Researcher: The target is a Toprim domain-containing protein from Bacillales.

Target sequence: MIVDKCIIVEGRSDKLNIAPIFAEDVKIICTNGTISEDALLDLLEPFEECKLYTLFDADNSGEKLRKLTKRIYSEAVHLFIPRTYIEVANAPRKVLANLLSEAKFSVHKQYLSSSIEI

Starting minibinder: SNPYVRAVEPRFWGPAREVFAGVEPGMTVKQHRRASKAVFRKHGYSVKDPEVREANKQLALAFLKMRDQ

Backbone model:
Amino acid sequence: MIVDKCIIVEGRSDKLNIAPIFAEDVKIICTNGTISEDALLDLLEPFEECKLYTLFDADNSGEKLRKLTKRIYSEAVHLFIPRTYIEVANAPRKVLANLLSEAKFSVHKQYLSSSIEI
Amino acid sequence: SNPYVRAVEPRFWGPAREVFAGVEPGMTVKQHRRASKAVFRKHGYSVKDPEVREANKQLALAFLKMRDQ
Repeated sequence: MIVDKCIIVEGRSDKLNIAPIFAEDVKIICTNGTISEDALLDLLEPFEECKLYTLFDADNSGEKLRKLTKRIYSEAVHLFIPRTYIEVANAPRKVLANLLSEAKFSVHKQYLSSSIEI
Repeated sequence: SNPYVRAVEPRFWGPAREVFAGVEPGMTVKQHRRASKAVFRKHGYSVKDPEVREANKQLALAFLKMRDQ
């Protein structure tokens, strides 16, 4: 399977929350908690040629993962949920869809904001 | 004595020295991994071989250590 874009999330609940939003093929990769440099290199080795995005929780754990990913994969694009939701798994899909759409992902229109002026 | 080259088994020291010689200021891990695989292919190795993949990973980790200094 050839996929242009990869997005890294912390866990399976995050993946399950965002996966239905995408209207294109996106590889969603889970770190499954704290991860070492060694493990991150292994995890991402098959996807080294993809455009890499992160979508981690808005907490200390997420910030550590963003810093680690940035140090190894300096070209990665970091996406941030509003701090009020704390966890990607708990963020409303409409909020996530707007975020992903702004980052130029194709998303299913049913998840986009009902803002008519757009 | 070169800790970068010594990160891999002796049979890979030739390719490892060549990868090290090509490291440039500001090189990213992605660029380093691409260059490392290219050097190993040039030396006749299959980059899909698990032992070669492990060697390339160990060189990437050694590269990160160099950058931290």

Modeller: All the structures and outcomes here are computational predictions about the binding interface, not measurements.

Researcher: Is this binder improved by R33Y+A60M?

Modeller: It appears not; predicted binding worsens greatly. In the starting binder, R33 forms a salt bridge with target E48, and A60 just grazes target L41. The new design cannot be placed reliably on the target, so its contacts are unknown. Lost charge or added bulk could be responsible. The starting binder remains our reference, the best design so far.

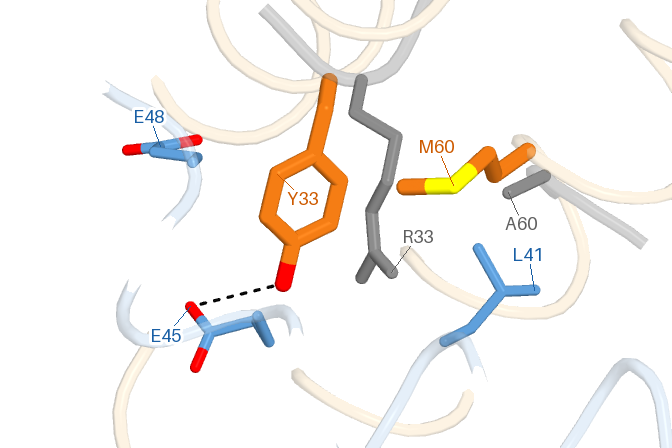
R33Y+A60M beside target L41, E45 and E48, with old side chains in grey, new ones in orange and target residues in blue. Each close-up shows one of several predicted models, with close polar atoms joined by dashes; the description keeps to bonds found in a majority of the models.

Researcher: Could K30R weaken the interaction with the target?

Modeller: Unlikely; it is predicted to strengthen it. The lysine only brushes target E48, E49, C50 and E75. Arginine hydrogen-bonds to the target backbone at F47 and C50, lies against E48, L52 and Y73, and forms a salt bridge with E75. Its broad, flat guanidinium group can donate hydrogen bonds in several directions, which probably suits these loops. This design becomes the reference.

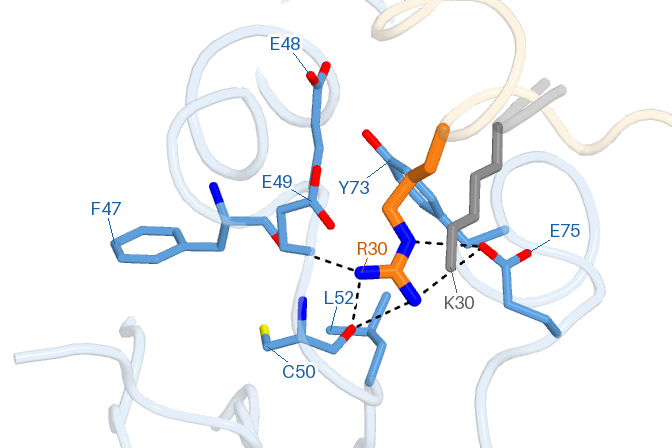
K30R among target F47, E48, C50, L52, Y73 and E75.

Researcher: What's the binding verdict on P3K+S36A+S46D?

Modeller: Favourable: stronger predicted binding. None of these positions keeps contact with the target, before or after. Elsewhere, binder R30 gains packing against target E75, while binder R33 and K37 lose packing against target L41 and E45, respectively. Those shifts do not clearly explain the gain. Alanine may steady the binder's third helix, but no swap can be credited alone. All three enter the reference.

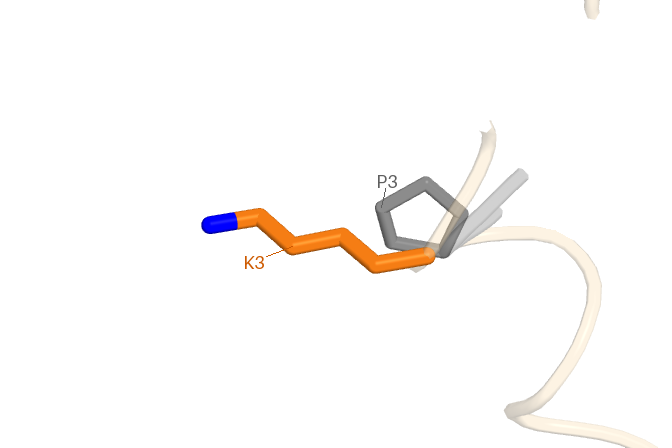
P3K, with no target residue close enough to be drawn.

Researcher: I only have budget for designs that improve binding. Does K57N+R67E qualify?

Modeller: It doesn't; predicted binding falls sharply. K57, on the binder's fourth helix, rests against target L41 and forms salt bridges with D38 and D42 on the same target helix. The shorter, neutral asparagine makes only a hydrogen bond to D42. Binder R67 hydrogen-bonds to the backbone of target R71, whereas glutamate finds no lasting partner. Either loss could matter.

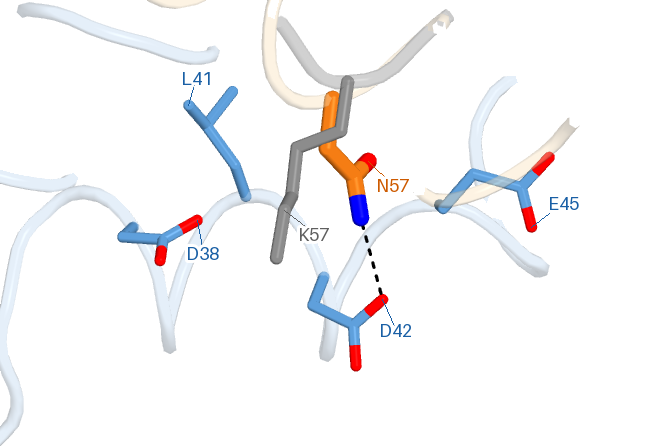
K57N facing target D38, L41, D42 and E45.

Researcher: My colleague thinks the R30K design binds more poorly than the reference. Is that true?

Modeller: Yes, it is predicted to bind much more poorly. Lysine keeps a hydrogen bond to the backbone of target E48 and leans on E49, but gives up the target's F47 and C50 backbone bonds and the E75 salt bridge. Neighbouring binder residues T28 and V29 lose packing too. Positive charge alone seems insufficient here, so R30 stays.

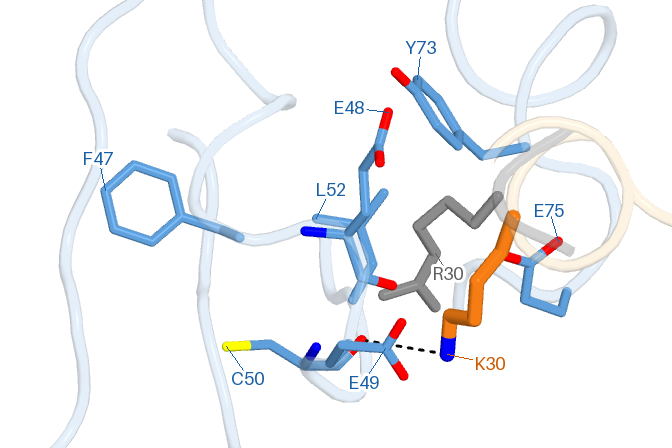
R30K near target F47, E48, E49, C50 and E75.

Researcher: What's the verdict on R30Y+R67T?

Modeller: Unfavourable, with far weaker predicted binding. The swaps remove the arginine that grips the target's loops and the one that reaches the backbone of target R71. No dependable bound arrangement emerges, so I cannot say what tyrosine or threonine touches, or divide the loss between them.

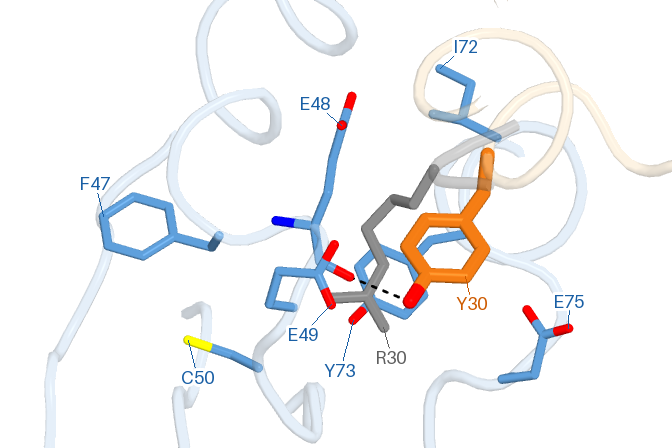
R30Y near target F47, E48, C50, Y73 and E75.

Researcher: Is the binder improved by A60V?

Modeller: It appears not; computed binding worsens. Alanine, on the binder's fourth helix, scarcely reaches target L41, while valine packs against it. Meanwhile, binder R34 loses its packing against target E49. The branched side chain may disturb the fit or suit the helix less well, so an added hydrophobic contact need not help. A60 stays.

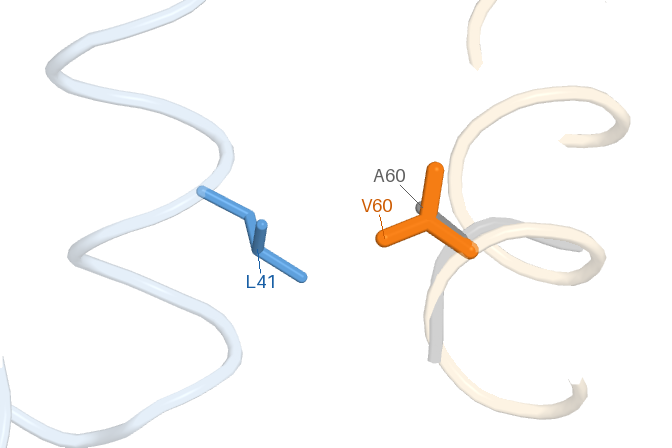
A60V next to target L41.

Researcher: Could P15I+V29L+E54A weaken the interaction?

Modeller: Yes, it is expected to weaken it. Binder V29 nestles against target I72 and Y73, while leucine keeps only I72. Next door, binder R30 loses its backbone bonds to target F47 and C50 and its packing with L52. The larger leucine may displace that arginine. Binder positions 15 and 54 have no stable target contact in either form, but could act through the fold.

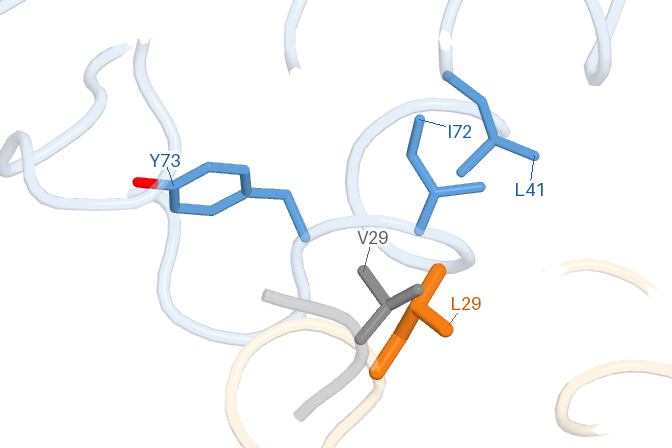
V29L beside target L41, I72 and Y73.

Researcher: What's the binding verdict on V29L+A36S?

Modeller: Unfavourable: much weaker predicted binding. Here leucine touches target L41 and Y73, in place of valine's I72 and Y73. Binder R30 again loses target L52, and binder T28 and R34 also lose packing. Binder position 36 has no lasting target contact either way. Both designs with leucine suggest a poorer local fit, though neither isolates it, and serine may also make the helix less stable.

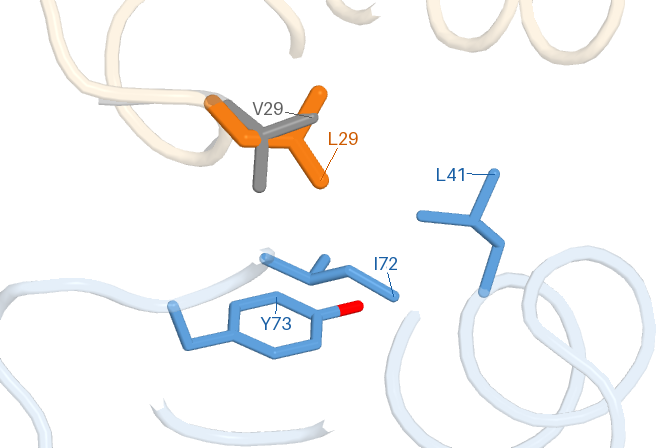
V29L with target L41, I72 and Y73 around it.

Researcher: On my budget for improved binders, does R30I+R53A qualify?

Modeller: It doesn't; predicted binding goes down. Isoleucine still lies against target Y73 and E75, but its side chain cannot make arginine's hydrogen bonds or salt bridge. Alanine at binder position 53 gives up a salt bridge to target E45. Binder T28 gains a hydrogen bond to target E75, apparently too little to offset the positive charge removed from this acidic site.

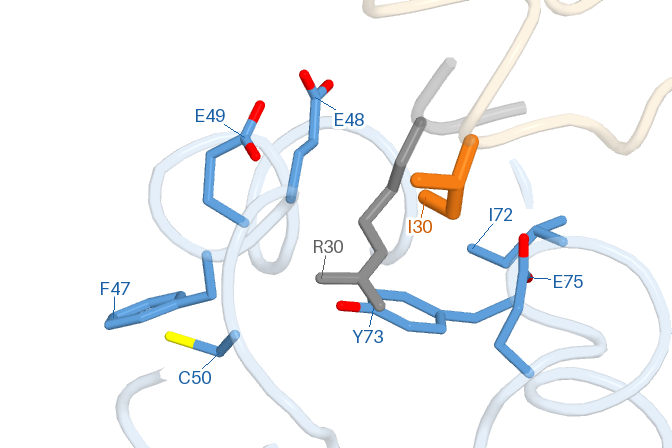
R30I near target F47, E48, C50, Y73 and E75.

Researcher: Is it true, as my colleague thinks, that L64E+D68H binds more poorly than the reference?

Modeller: Yes, and the predicted drop is large. Binder L64 packs against target E37 and I72. Glutamate trades that for a salt bridge with target R71, but also brings its negative charge close to target E37. Histidine at binder position 68 rests on R71, which aspartate hardly reaches. Repulsion and lost hydrophobic packing plausibly outweigh the new contacts.

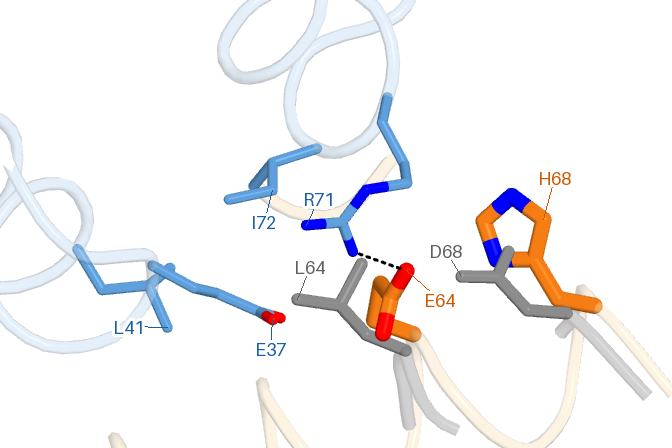
L64E+D68H opposite target E37, L41, R71 and I72.

Researcher: What's the verdict on R34N?

Modeller: Unfavourable, with much weaker modelled binding. R34, on the binder's third helix, lies along target E48 and E49, hydrogen-bonding to the backbone of the first and forming a salt bridge with the second. Asparagine only skims them, and binder R30 also loses its hold on target F47 and L52. Reach and positive charge both seem useful beside this acidic loop.

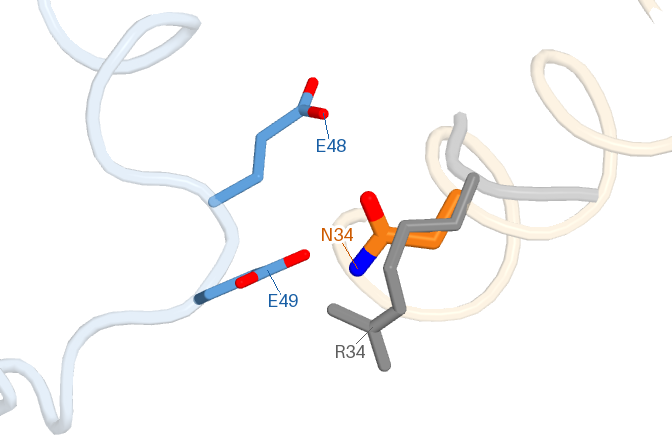
R34N beside target E48 and E49.

Researcher: Is the binder improved by H32F+M66K?

Modeller: It appears so; predicted binding strengthens. Neither position, on the binder's third and fourth helices, holds a contact with the target before or after, and binder R30 even loses its packing with target L52. The contacts do not explain this gain, though an effect on the binder's own fold is possible. Both swaps join the reference.

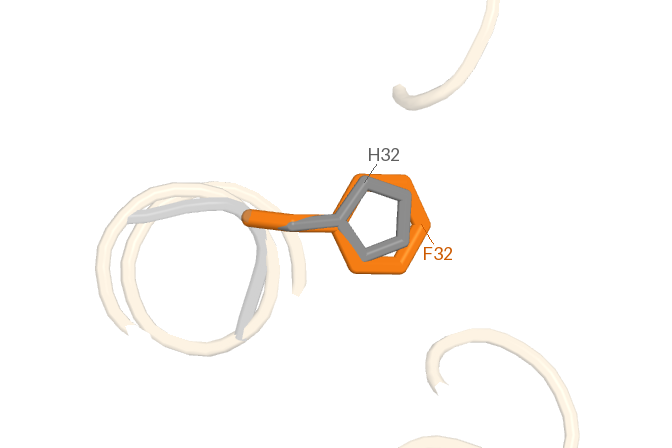
H32F, with no target residue near enough to show.

Researcher: Could E24P+R53Y weaken the interaction?

Modeller: Unlikely; the prediction is a stronger interaction. Binder R53 forms a salt bridge with target E45, whereas tyrosine packs against E45 and hydrogen-bonds to target D42. A ring with a polar tip may suit that helix surface. Position 24 lies in a binder loop and engages the target in neither form, though proline could stiffen the loop. Either swap may contribute, and both pass into the reference.

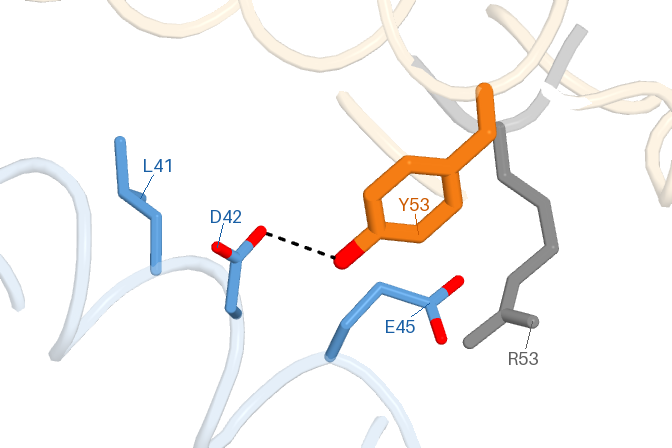
R53Y facing target L41, D42 and E45.

Researcher: What's the binding verdict on K37T+L61M?

Modeller: Unfavourable: weaker computed binding. Binder K37 forms salt bridges with target E45 and E48, which the short, neutral threonine loses. Binder L61 sits against target E37 and L41, and methionine keeps only L41. Binder R34 also loses its salt bridge to target E49. Poorer charge pairing and poorer packing are both plausible causes.

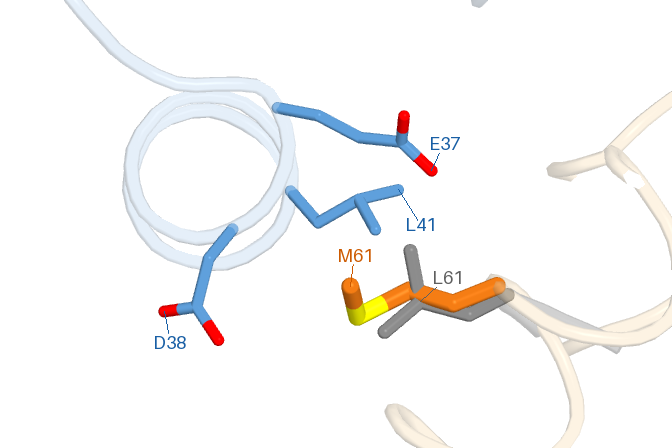
L61M beside target E37, D38 and L41.

Researcher: If I only pay for better binding, does R30I+L61R+R67Q qualify?

Modeller: It doesn't; expected binding drops steeply. Isoleucine touches target E48 and Y73 but lacks arginine's backbone bonds and its salt bridge to target E75. Arginine at binder position 61 gains a salt bridge with target D38, at the cost of leucine's packing. Glutamine at binder position 67 loses the backbone bond to target R71. The new charge pair apparently cannot cover these combined losses.

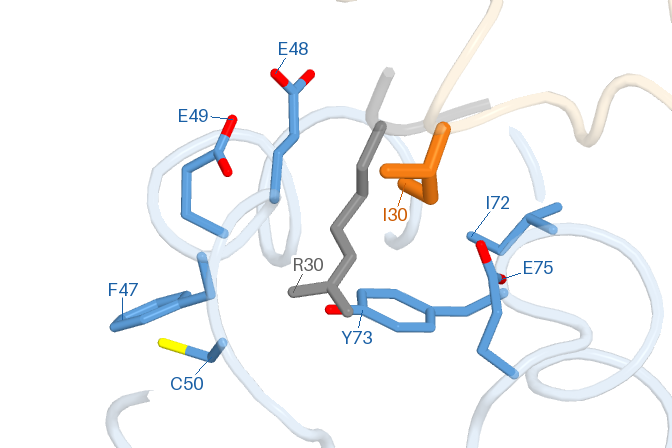
R30I among target F47, E48, C50, Y73 and E75.

Researcher: My colleague expects K37I+Y53R to bind more poorly than the reference. Do you agree?

Modeller: Yes, its modelled binding is far weaker. Isoleucine loses binder K37's salt bridges to target E45 and E48. Arginine at binder position 53 recovers its bridge to target E45 but gives up tyrosine's packing there and the hydrogen bond to target D42. This fits the earlier hints for lysine and tyrosine at these positions, although neither is changed alone.

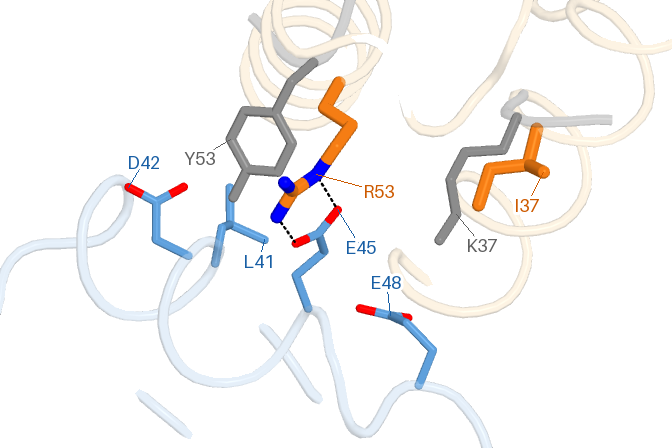
K37I+Y53R opposite target L41, D42, E45 and E48.

Researcher: What's the verdict on R30I by itself?

Modeller: Unfavourable, with far weaker predicted binding. Isoleucine retains packing with target E48 and Y73, but loses the target's F47 and C50 backbone bonds, the L52 contact and the E75 salt bridge. Binder V29 and R34 lose packing as well. Here the drop belongs to this swap alone, suggesting that hydrophobic contact cannot replace arginine's polar network.

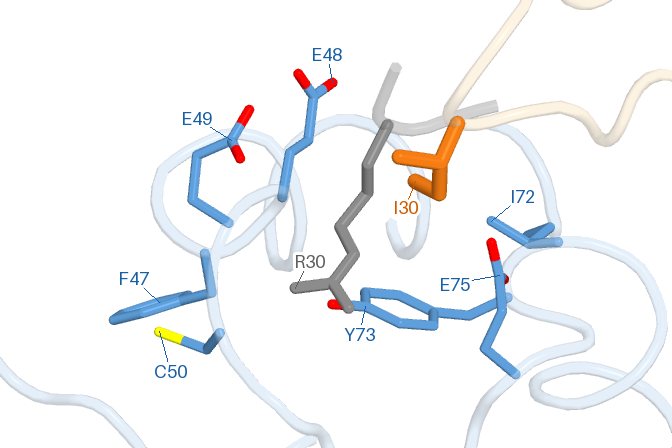
R30I beside target F47, E48, C50, Y73 and E75.

Researcher: Which design is best overall?

Modeller: The one carrying P3K+E24P+K30R+H32F+S36A+S46D+R53Y+M66K. It is predicted to bind far better than the starting binder, and its interface is modelled with confidence.

Final sequence: SNKYVRAVEPRFWGPAREVFAGVPPGMTVRQFRRAAKAVFRKHGYDVKDPEVYEANKQLALAFLKKRDQ

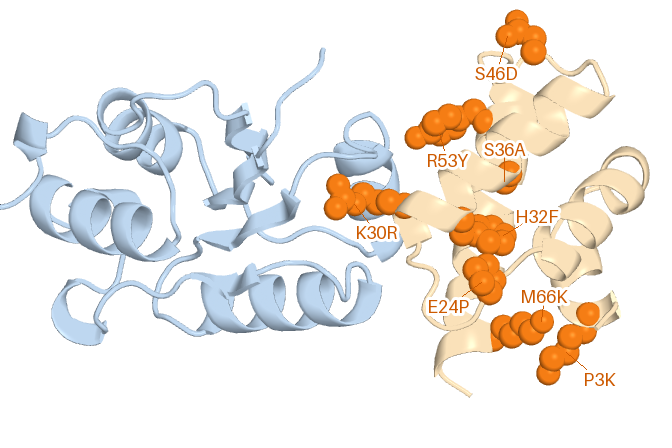
The whole final complex, with the target in pale blue, the binder in pale orange and side chains that differ from the start as orange spheres.

Researcher: What does this target want from a binder?

Modeller: The predictions favour long, positively charged side chains facing its acidic surface. The clearest case is arginine at binder position 30, which reaches the backbone of target F47 and C50 and pairs with E75. Binder R34, against target E48 and E49, is also supported by a single swap. Combined swaps point to binder K37 for target E45 and E48, binder K57 for target D38 and D42, and binder R67 for the backbone of target R71.

They also favour closely fitted packing: binder V29 against target I72 and Y73, binder L61 against target L41, binder L64 against target I72, and binder Y53 across target D42 and E45. Small alanine is preferred at binder position 60, and swaps away from the interface can help too.

They argue against replacing binder R30, even with lysine, removing the charge at positions 34, 37 or 57, enlarging positions 29 or 60, and trading the leucines at 61 and 64 for charged residues, especially an acidic one beside target E37.